Shaping a minibinder against a TIFA inhibitor

A tryptophan, the largest of the amino acids, sits in a loop of our target, a TIFA inhibitor from Polypteridae, at a site made of loops and short stretches of strand. Our binder has 67 residues and three helices. Every structure here is a prediction, and every effect on binding is computed from those structures rather than measured.

Target sequence: LDEKHHDNLAKIDITLYHPEGQNGIFQDVTKKDQCCIFQNFSIGRSPKCNLQLNHKFISRRHFELEPYFIKGNPYLCFSLKNLSHKGILKVNGMNIEYLQKTPIHAKNTILFSGFQMLVTVDQSVSWDGYVCEIHVSDSPVIHMKQPEENDESDVI

Starting binder: EPSYELLELLRQVVELRREATSEEKKRMAEELKAILVELIMTGIYSSAEIAAIRERIRILRERVEAQ

Modelled complex:
């Protein structure tokens, strides 16, 4: 039985960074790709989450990506639902409140509890679900400042 | 507009296809998948069509669980 003939999977790439990332925060991050048949993809401190982050400012279930289809669109879409009372969760520059949902686009920046997370969603026909690949970066992955000349008259 | 009901049914069908050990059961799952894909793409369906699909899924699940 060859399962490869039926693989219509969306691909999600997640890249993570935390300035304290060398202190075991990412020790339980799964290196294997995770294939999901349309289940929500959870992020949190709990070992039951798809992406487990070991940090005191992370809720047991902090947020999740929720898959869905739109009429006429064969490409799986995702929304992010904030499940945490703790701290600020920013998605693409917008604060997302507890239980609020926001759409996930092809490229996304997510900031929460000192973490930086890049999420990309590759458009492909997705009738069988999705696969999520997770990478941990040793350096910042989100450009936080646009003007390098935020003070200093020497910018002139 | 999201098709959460259709997505849940599609999830169940894809899961049953993976669990099925015979080509007959896999074919039943593929037929149901094709129907659900069409309904998602057109957005045109009735409650009666959904009920019929749920019944076919129930039958397939019973056969898969019996293997």
């Amino acid at each position: 039985l060859d399962e490869k003939h039926h693989d219509n999977l969306a691909k999600i790439d997640i890249t993570l960074y935390h300035p304290e990332g060398q202190n075991g925060i990412f020790q339980d991050v799964t290196k294997k790709d995770q294939c999901c048949i349309f289940q929500n993809f959870s992020i949190g401190r709990s070992p039951k989450c798809n992406l487990q982050l070991n940090h005191k400012f992370i809720s047991r279930r902090h947020f999740e990506l929720e898959p869905y289809f739109i009429k006429g669109n064969p490409y799986l879409c995702f929304s992010l639902k904030n499940l945490s009372h703790k701290g600020i969760l920013k998605v693409n520059g917008m604060n997302i409140e507890y239980l609020q949902k926001t759409p996930i686009h092809a490229k996304n920046t997510i900031l929460f509890s000192g973490f930086q997370m890049l999420v990309t969603v590759d458009q492909s026909v997705s009738w069988d679900g999705y696969v999520c690949e997770i990478h941990v970066s040793d350096s910042p992955v989100i450009h936080m400042k646009q003007p390098e000349e935020n003070d200093e008259s020497d910018v002139i | 507009e999201p098709s959460y009901e259709l997505l849940e049914l599609l999830r169940q069908v894809v899961e049953l296809r993976r669990e099925a050990t015979s080509e007959e059961k896999k074919r039943m799952a593929e037929e149901l998948k094709a129907i659900l894909v069409e309904l998602i793409m057109t957005g045109i369906y009735s409650s009666a069509e959904i009920a019929a699909i749920r019944e076919r899924i129930r039958i397939l699940r019973e056969r898969v669980e019996a293997q």

At the outset, the binder's first helix lies against the target's Ile37, Phe38 and Phe69, and its second against the target's Phe69 and Trp127. Each trial mutates the current lead and is compared with it.

1. Should we expect L10Y/E15I/R17I to leave binding intact, or change it? Change it, much for the worse, in the prediction. In the first helix, Leu10 rested on the target's Phe38, Glu15 hydrogen-bonded to its Gln39, and Arg17 paired with its Asp128. Isoleucine can make neither polar link, but the variant has no reliable placement, so the cause stays open.

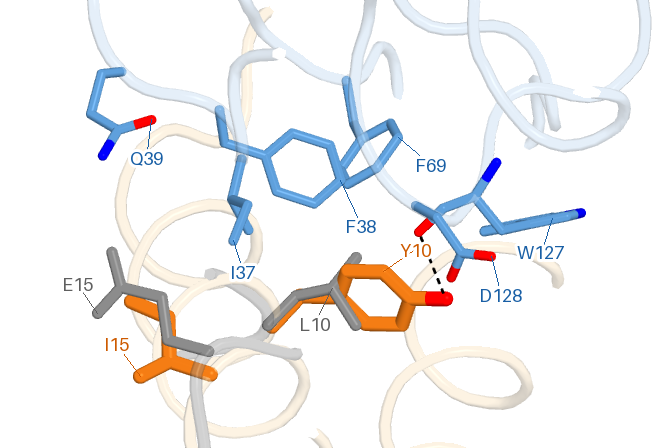
L10Y/E15I near the target's Ile37, Phe38 and Gln39, with old side chains gray, new ones orange and target residues blue. Throughout, dashed lines are the polar contacts of just the one model drawn; the description keeps to bonds found in a majority of the models.

2. How would you describe the impact of E1D/S3N/Y4R? Negative, most likely. These residues in the opening loop only graze the target. Arg4 gives up tyrosine's light touch on the target's Pro67, Tyr68 and Lys101, and the binder's Pro2 leaves that same Tyr68. Perhaps the ring helped seat the loop.

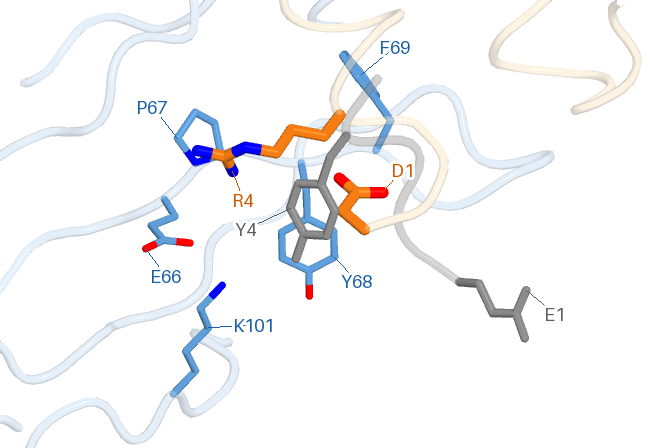
Y4R/E1D near the target's Glu66, Tyr68 and Phe69.

3. How does E15K/I40M/V64I change predicted affinity? It lowers it. Lys15 loses glutamate's hydrogen bond to the target's Gln39. Met40, in the second helix, keeps the target's Phe69 and Trp127 and adds a backbone bond to its Gly72, apparently without making up the difference. Position 64 stays off the interface.

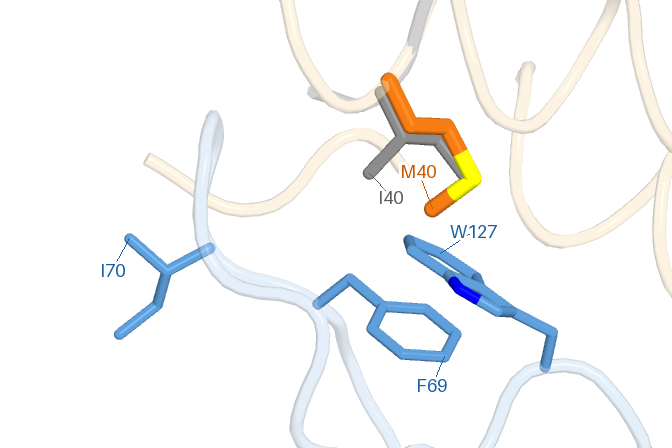
I40M beside the target's Phe69 and Trp127.

4. What is the net effect of L7P/E15I/V37I? A predicted gain, and this becomes the current lead. Pro7 keeps leucine's contacts with the target's Phe38 and Phe69 and adds its Pro67 and Tyr68. Proline is often tolerated at the start of a helix, and its compact ring may allow a closer fit. The binder's Ile37 stays on the target's Trp127, and Tyr4 gains a hydrogen bond to the target's Ser79. Ile15 makes little contact and Arg17 loses its salt bridge, yet the combination comes out ahead.

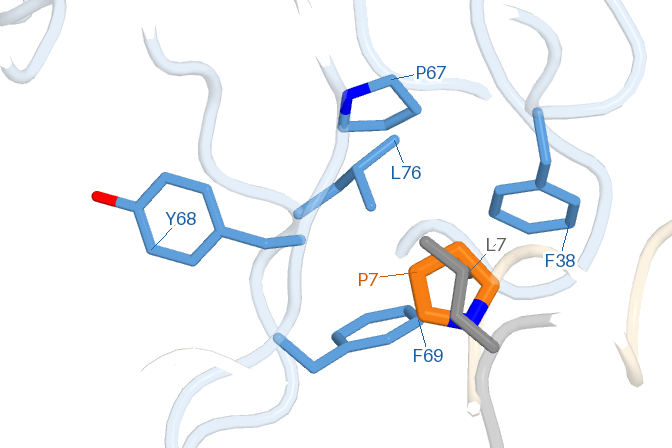
L7P among the target's Phe38, Pro67, Tyr68 and Phe69.

5. Is P7R/K33R a good idea or a bad one? A bad one, as modelled binding drops. Arg7 hydrogen-bonds to the backbone of the target's Pro67 but no longer nestles against that residue or Tyr68. Arg33, in the second helix, keeps lysine's salt bridge to the target's Asp128 but leaves its Trp127. New polar links seem poor payment for lost packing.

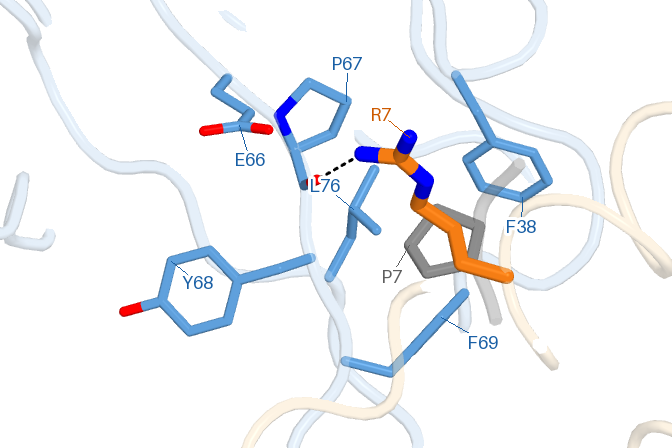
P7R beside the target's Phe38, Pro67 and Tyr68.

6. Will the target be bound less tightly after L10F/I40V? No, more tightly by prediction, and both mutations are carried forward. Leu10 touched the target's Phe38 and Phe69, and Phe10 also reaches its Trp127, plausibly tying three aromatic rings together. The smaller Val40 keeps all of isoleucine's contacts. Neither mutation is tested alone.

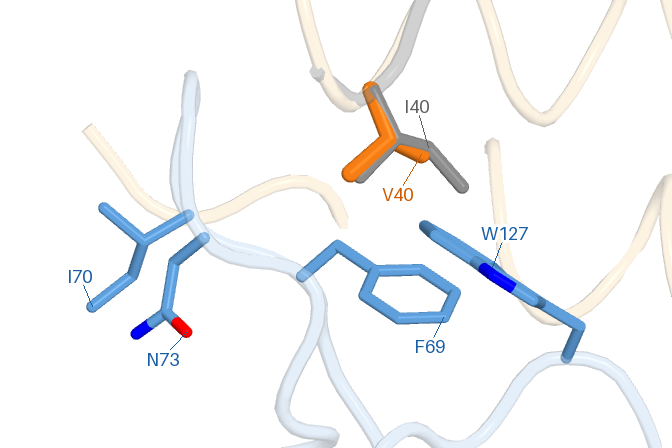
I40V beside the target's Phe69 and Trp127.

7. Should we expect S3D/V14N to preserve binding, or change it? Change it for the worse, the prediction says. Asp3 keeps serine's backbone bond to the target's Phe69. Asn14, in the first helix, stays on the target's Ile37 and hydrogen-bonds to the backbone of its Trp127, but the neighbouring Ile15 loses contact. An amide may suit this greasy spot less well than valine.

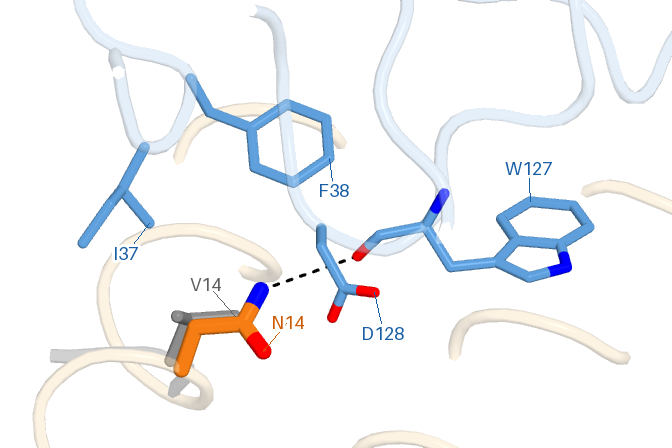
V14N between the target's Ile37 and Trp127.

8. What impact does E8R/V14N/E38R have on binding? Negligible, most likely, so the current lead stays. Binder positions 8 and 38 lie off the interface before and after. Asn14 again touches the target's Ile37, now without the hydrogen bond. Any cost is small or offset by the arginines, and the contacts cannot say which.

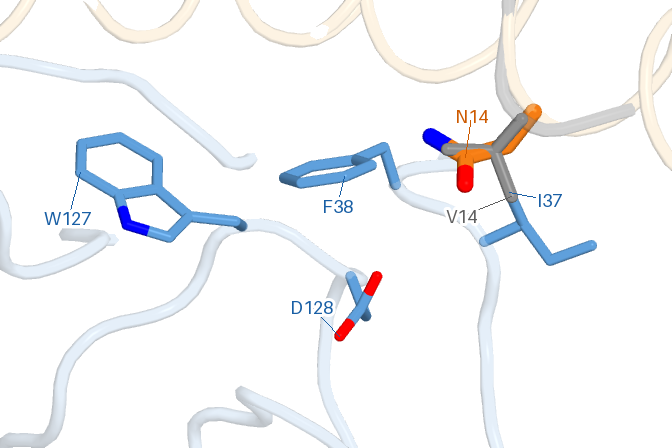
V14N near the target's Ile37 and Phe38.

9. How does F10G/I15P/V40S change affinity? It probably lowers it sharply, and no dependable complex emerges. Gly10 removes the ring that met the target's Phe38, Phe69 and Trp127, Ser40 puts a hydroxyl where valine met the last two, and Pro15 may break the first helix. Any of these could be responsible.

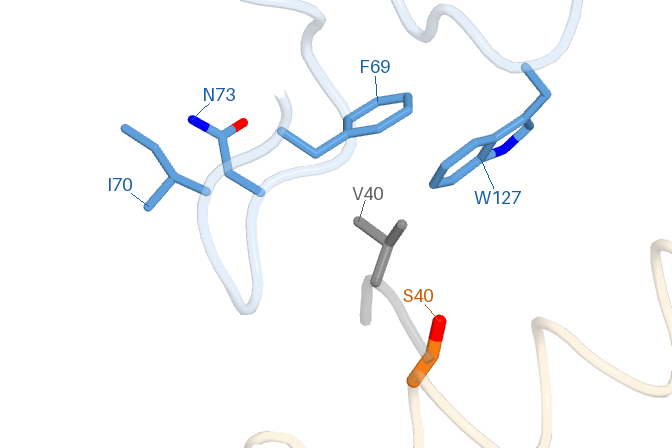
V40S, laid onto the earlier design's pose, near the target's Phe69 and Trp127.

10. What is the net effect of F10Y/I37W/V40T? A large predicted loss. The binder's Trp37 spreads from the target's Trp127 onto its Pro74, Val125 and Ser126, but Tyr10, Thr40 and the unchanged Met41 all lose Trp127. One bulky ring and two new hydroxyls appear to disrupt the hydrophobic cluster around it.

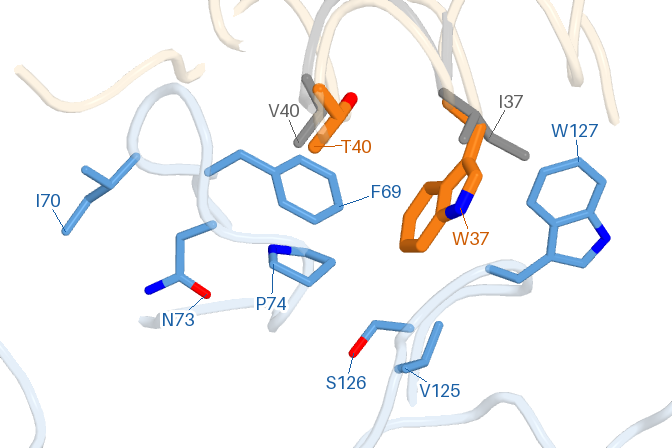
V40T/I37W near the target's Phe69, Pro74 and Trp127.

11. Is P2M/R11W/K33V a good idea for binding? No, predicted affinity falls. Met2 keeps proline's contact with the target's Tyr68. Arg11 lay across the target's Ile37, Phe38 and Gln39, whereas Trp11 meets only the first. Val33, short and uncharged, loses both the target's Trp127 and the salt bridge to its Asp128. Reach and charge seem to matter here.

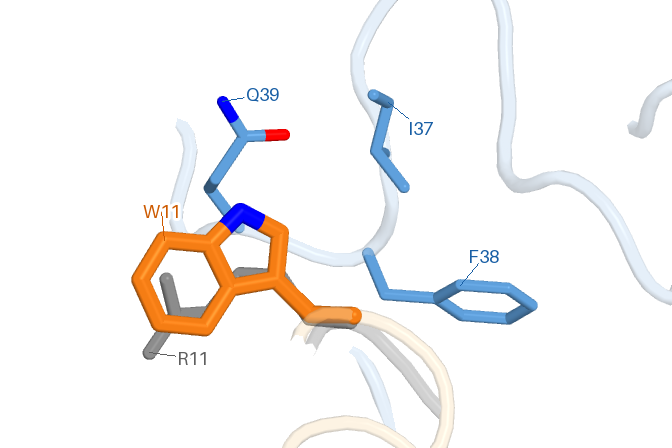
R11W beside the target's Ile37, Phe38 and Gln39.

12. Will the target be bound less tightly after E1Q/L6V/P7F? Yes, far less tightly in the model. Gln1 and Val6 lose contacts that were already faint. Phe7 keeps three of proline's partners but not the target's Tyr68, and the binder's Pro2, Ser3 and Tyr4 all lose contacts. The larger ring may prise the opening loop away.

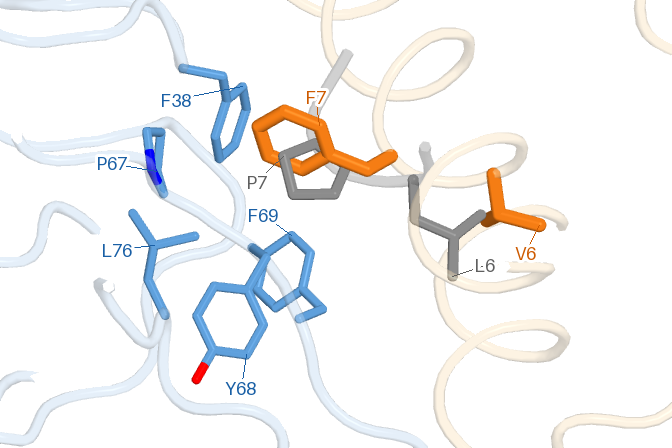
P7F/L6V near the target's Phe38, Tyr68 and Phe69.

13. Does S3T/R11E/M41F leave binding intact, or change it? It changes it, much for the worse by prediction. Thr3 keeps the backbone bond to the target's Phe69. Glu11 hydrogen-bonds to the target's Gln39 but loses its Ile37. Met41, ending the second helix, lay on the target's Gly72, Pro74 and Trp127, while Phe41 merely brushes Gly72. A rigid ring may not fit where flexible methionine does.

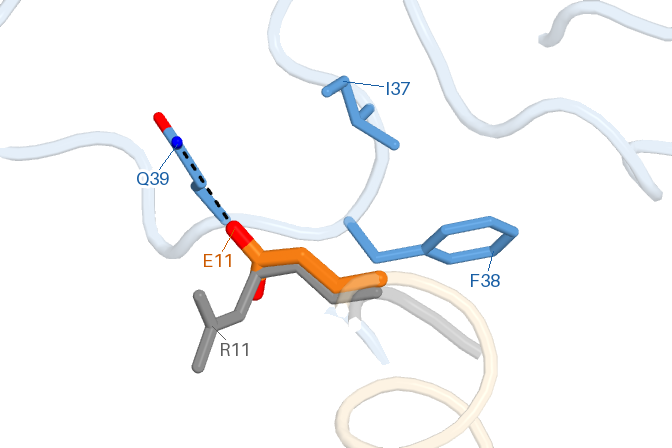
R11E beside the target's Ile37, Phe38 and Gln39.

14. How would you describe the impact of S3I/Y4H/F10Y? Strongly negative, most likely, with no trustworthy pose to inspect. His4 replaces the tyrosine that bonded to the target's Ser79, and Ile3 makes the loop greasier. This is the third large predicted loss involving Tyr10, which suggests its hydroxyl is unwelcome among the target's rings, though other mutations always accompany it.

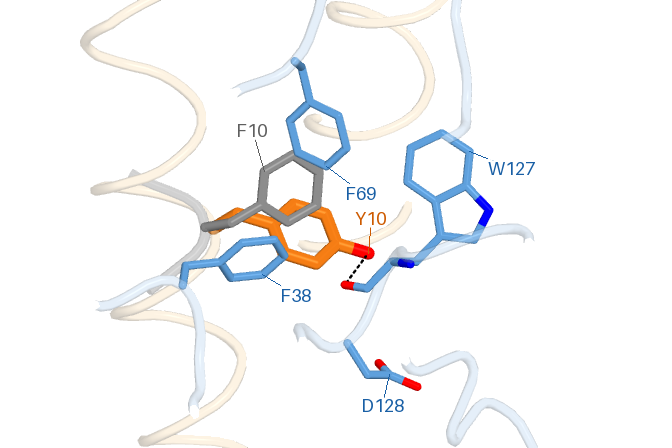
F10Y near the target's Phe38, Phe69 and Trp127.

15. What does V14N/L32I do to affinity? It probably lowers it. Binder position 32 makes no lasting contact either way. Asn14 keeps the target's Ile37, but the binder's Ile15 lets go of it, as in both earlier Asn14 variants. None of the three improves on the valine design.

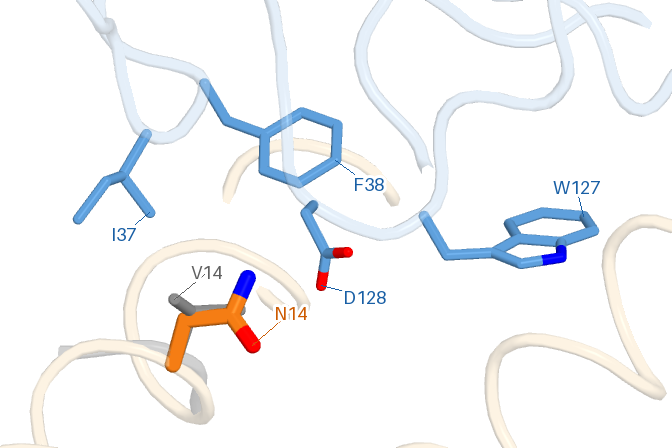
V14N near the target's Ile37 and Trp127.

16. What is the net effect of F10L/R18E? A loss in computed binding. Leu10 holds the target's Phe38 and Phe69 but falls short of its Trp127, reversing the contact gained in trial 6. Glu18, further along the first helix, loses arginine's contact with the target's Ile37. Both shorter side chains may contribute.

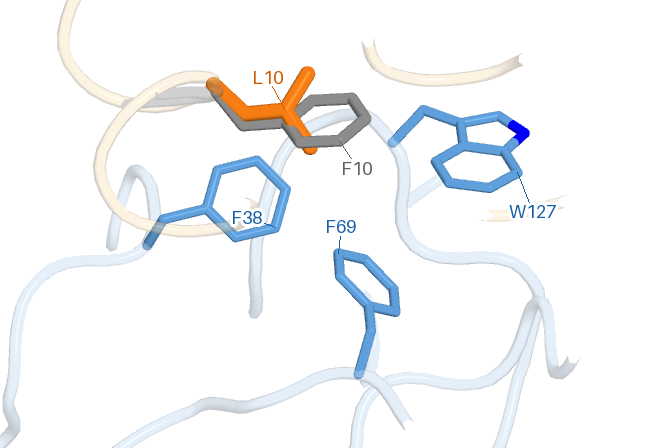
F10L beside the target's Phe38, Phe69 and Trp127.

17. Is S3D/E8R/E49D a good idea or a bad one? A good one, since predicted affinity rises, and this becomes the current lead. Asp3 retains the backbone bond to the target's Phe69, while positions 8 and 49 remain off the interface. The binder's Tyr45 gains the target's Lys71, but that also happens in weaker variants. The contacts do not explain this gain.

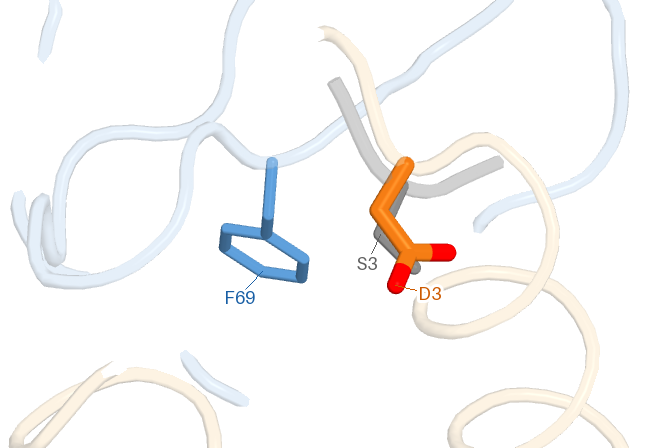
S3D beside the target's Phe69.

18. Will the target be bound less tightly after E1F/I15L/Y45W? Yes, according to the prediction. Phe1 only skims the target's Phe69 and Ile70, as glutamate did, and Trp45, in the loop after the second helix, keeps tyrosine's contact with the target's Lys71. Leu15 loosens from the target's Ile37. The larger rings appear to buy nothing.

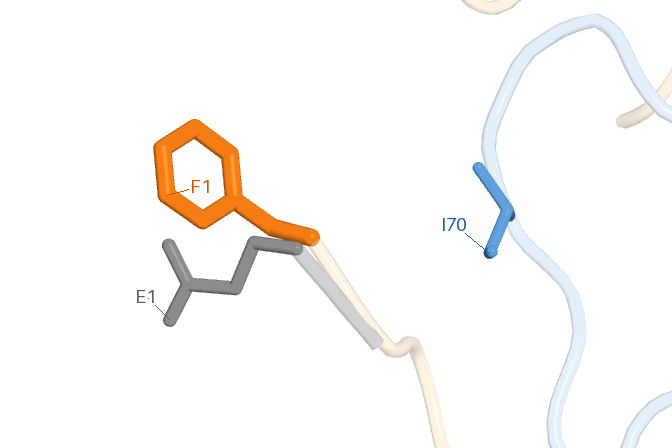
E1F near the target's Ile70.

The best design overall comes from trial 17 and is predicted to bind far better than the start. It carries S3D/L7P/E8R/L10F/E15I/V37I/I40V/E49D.

Final binder: EPDYELPRLFRQVVILRREATSEEKKRMAEELKAILIELVMTGIYSSADIAAIRERIRILRERVEAQ

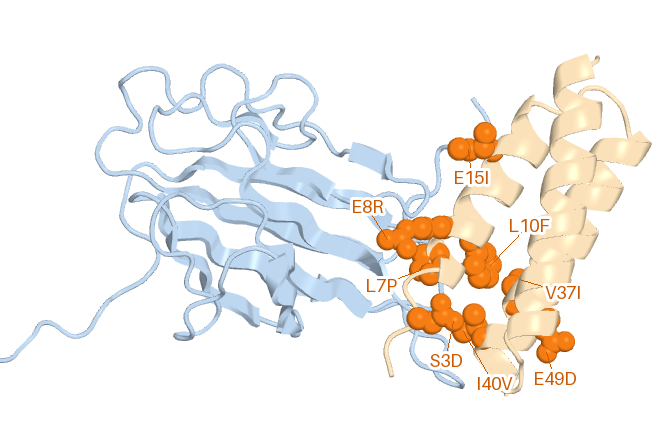
The whole final complex, with the target pale blue, the binder pale orange and side chains that differ from the start as orange spheres.

So what does this target want? The predictions favor hydrophobic cover over its Phe38, Phe69 and Trp127, with the binder's Phe10 touching all three and the modestly sized Ile37, Val40 and Met41 gathered around the tryptophan. They favor compact Pro7 against the target's Pro67 and Tyr68, an opening loop whose backbone bonds to the target's Phe69, and Tyr4 bonding to its Ser79. The binder's Val14, Ile15 and Arg18 cover the target's Ile37. Long, positive side chains suit the edges, with Arg11 reaching the target's Gln39 and Lys33 pairing with its Asp128.

The predictions discourage hydroxyls at binder positions 10 and 40, large rings at 7, 11, 37 and 41, and trading close packing for an extra hydrogen bond. Because the mutations always came in groups, each single-position preference remains an inference.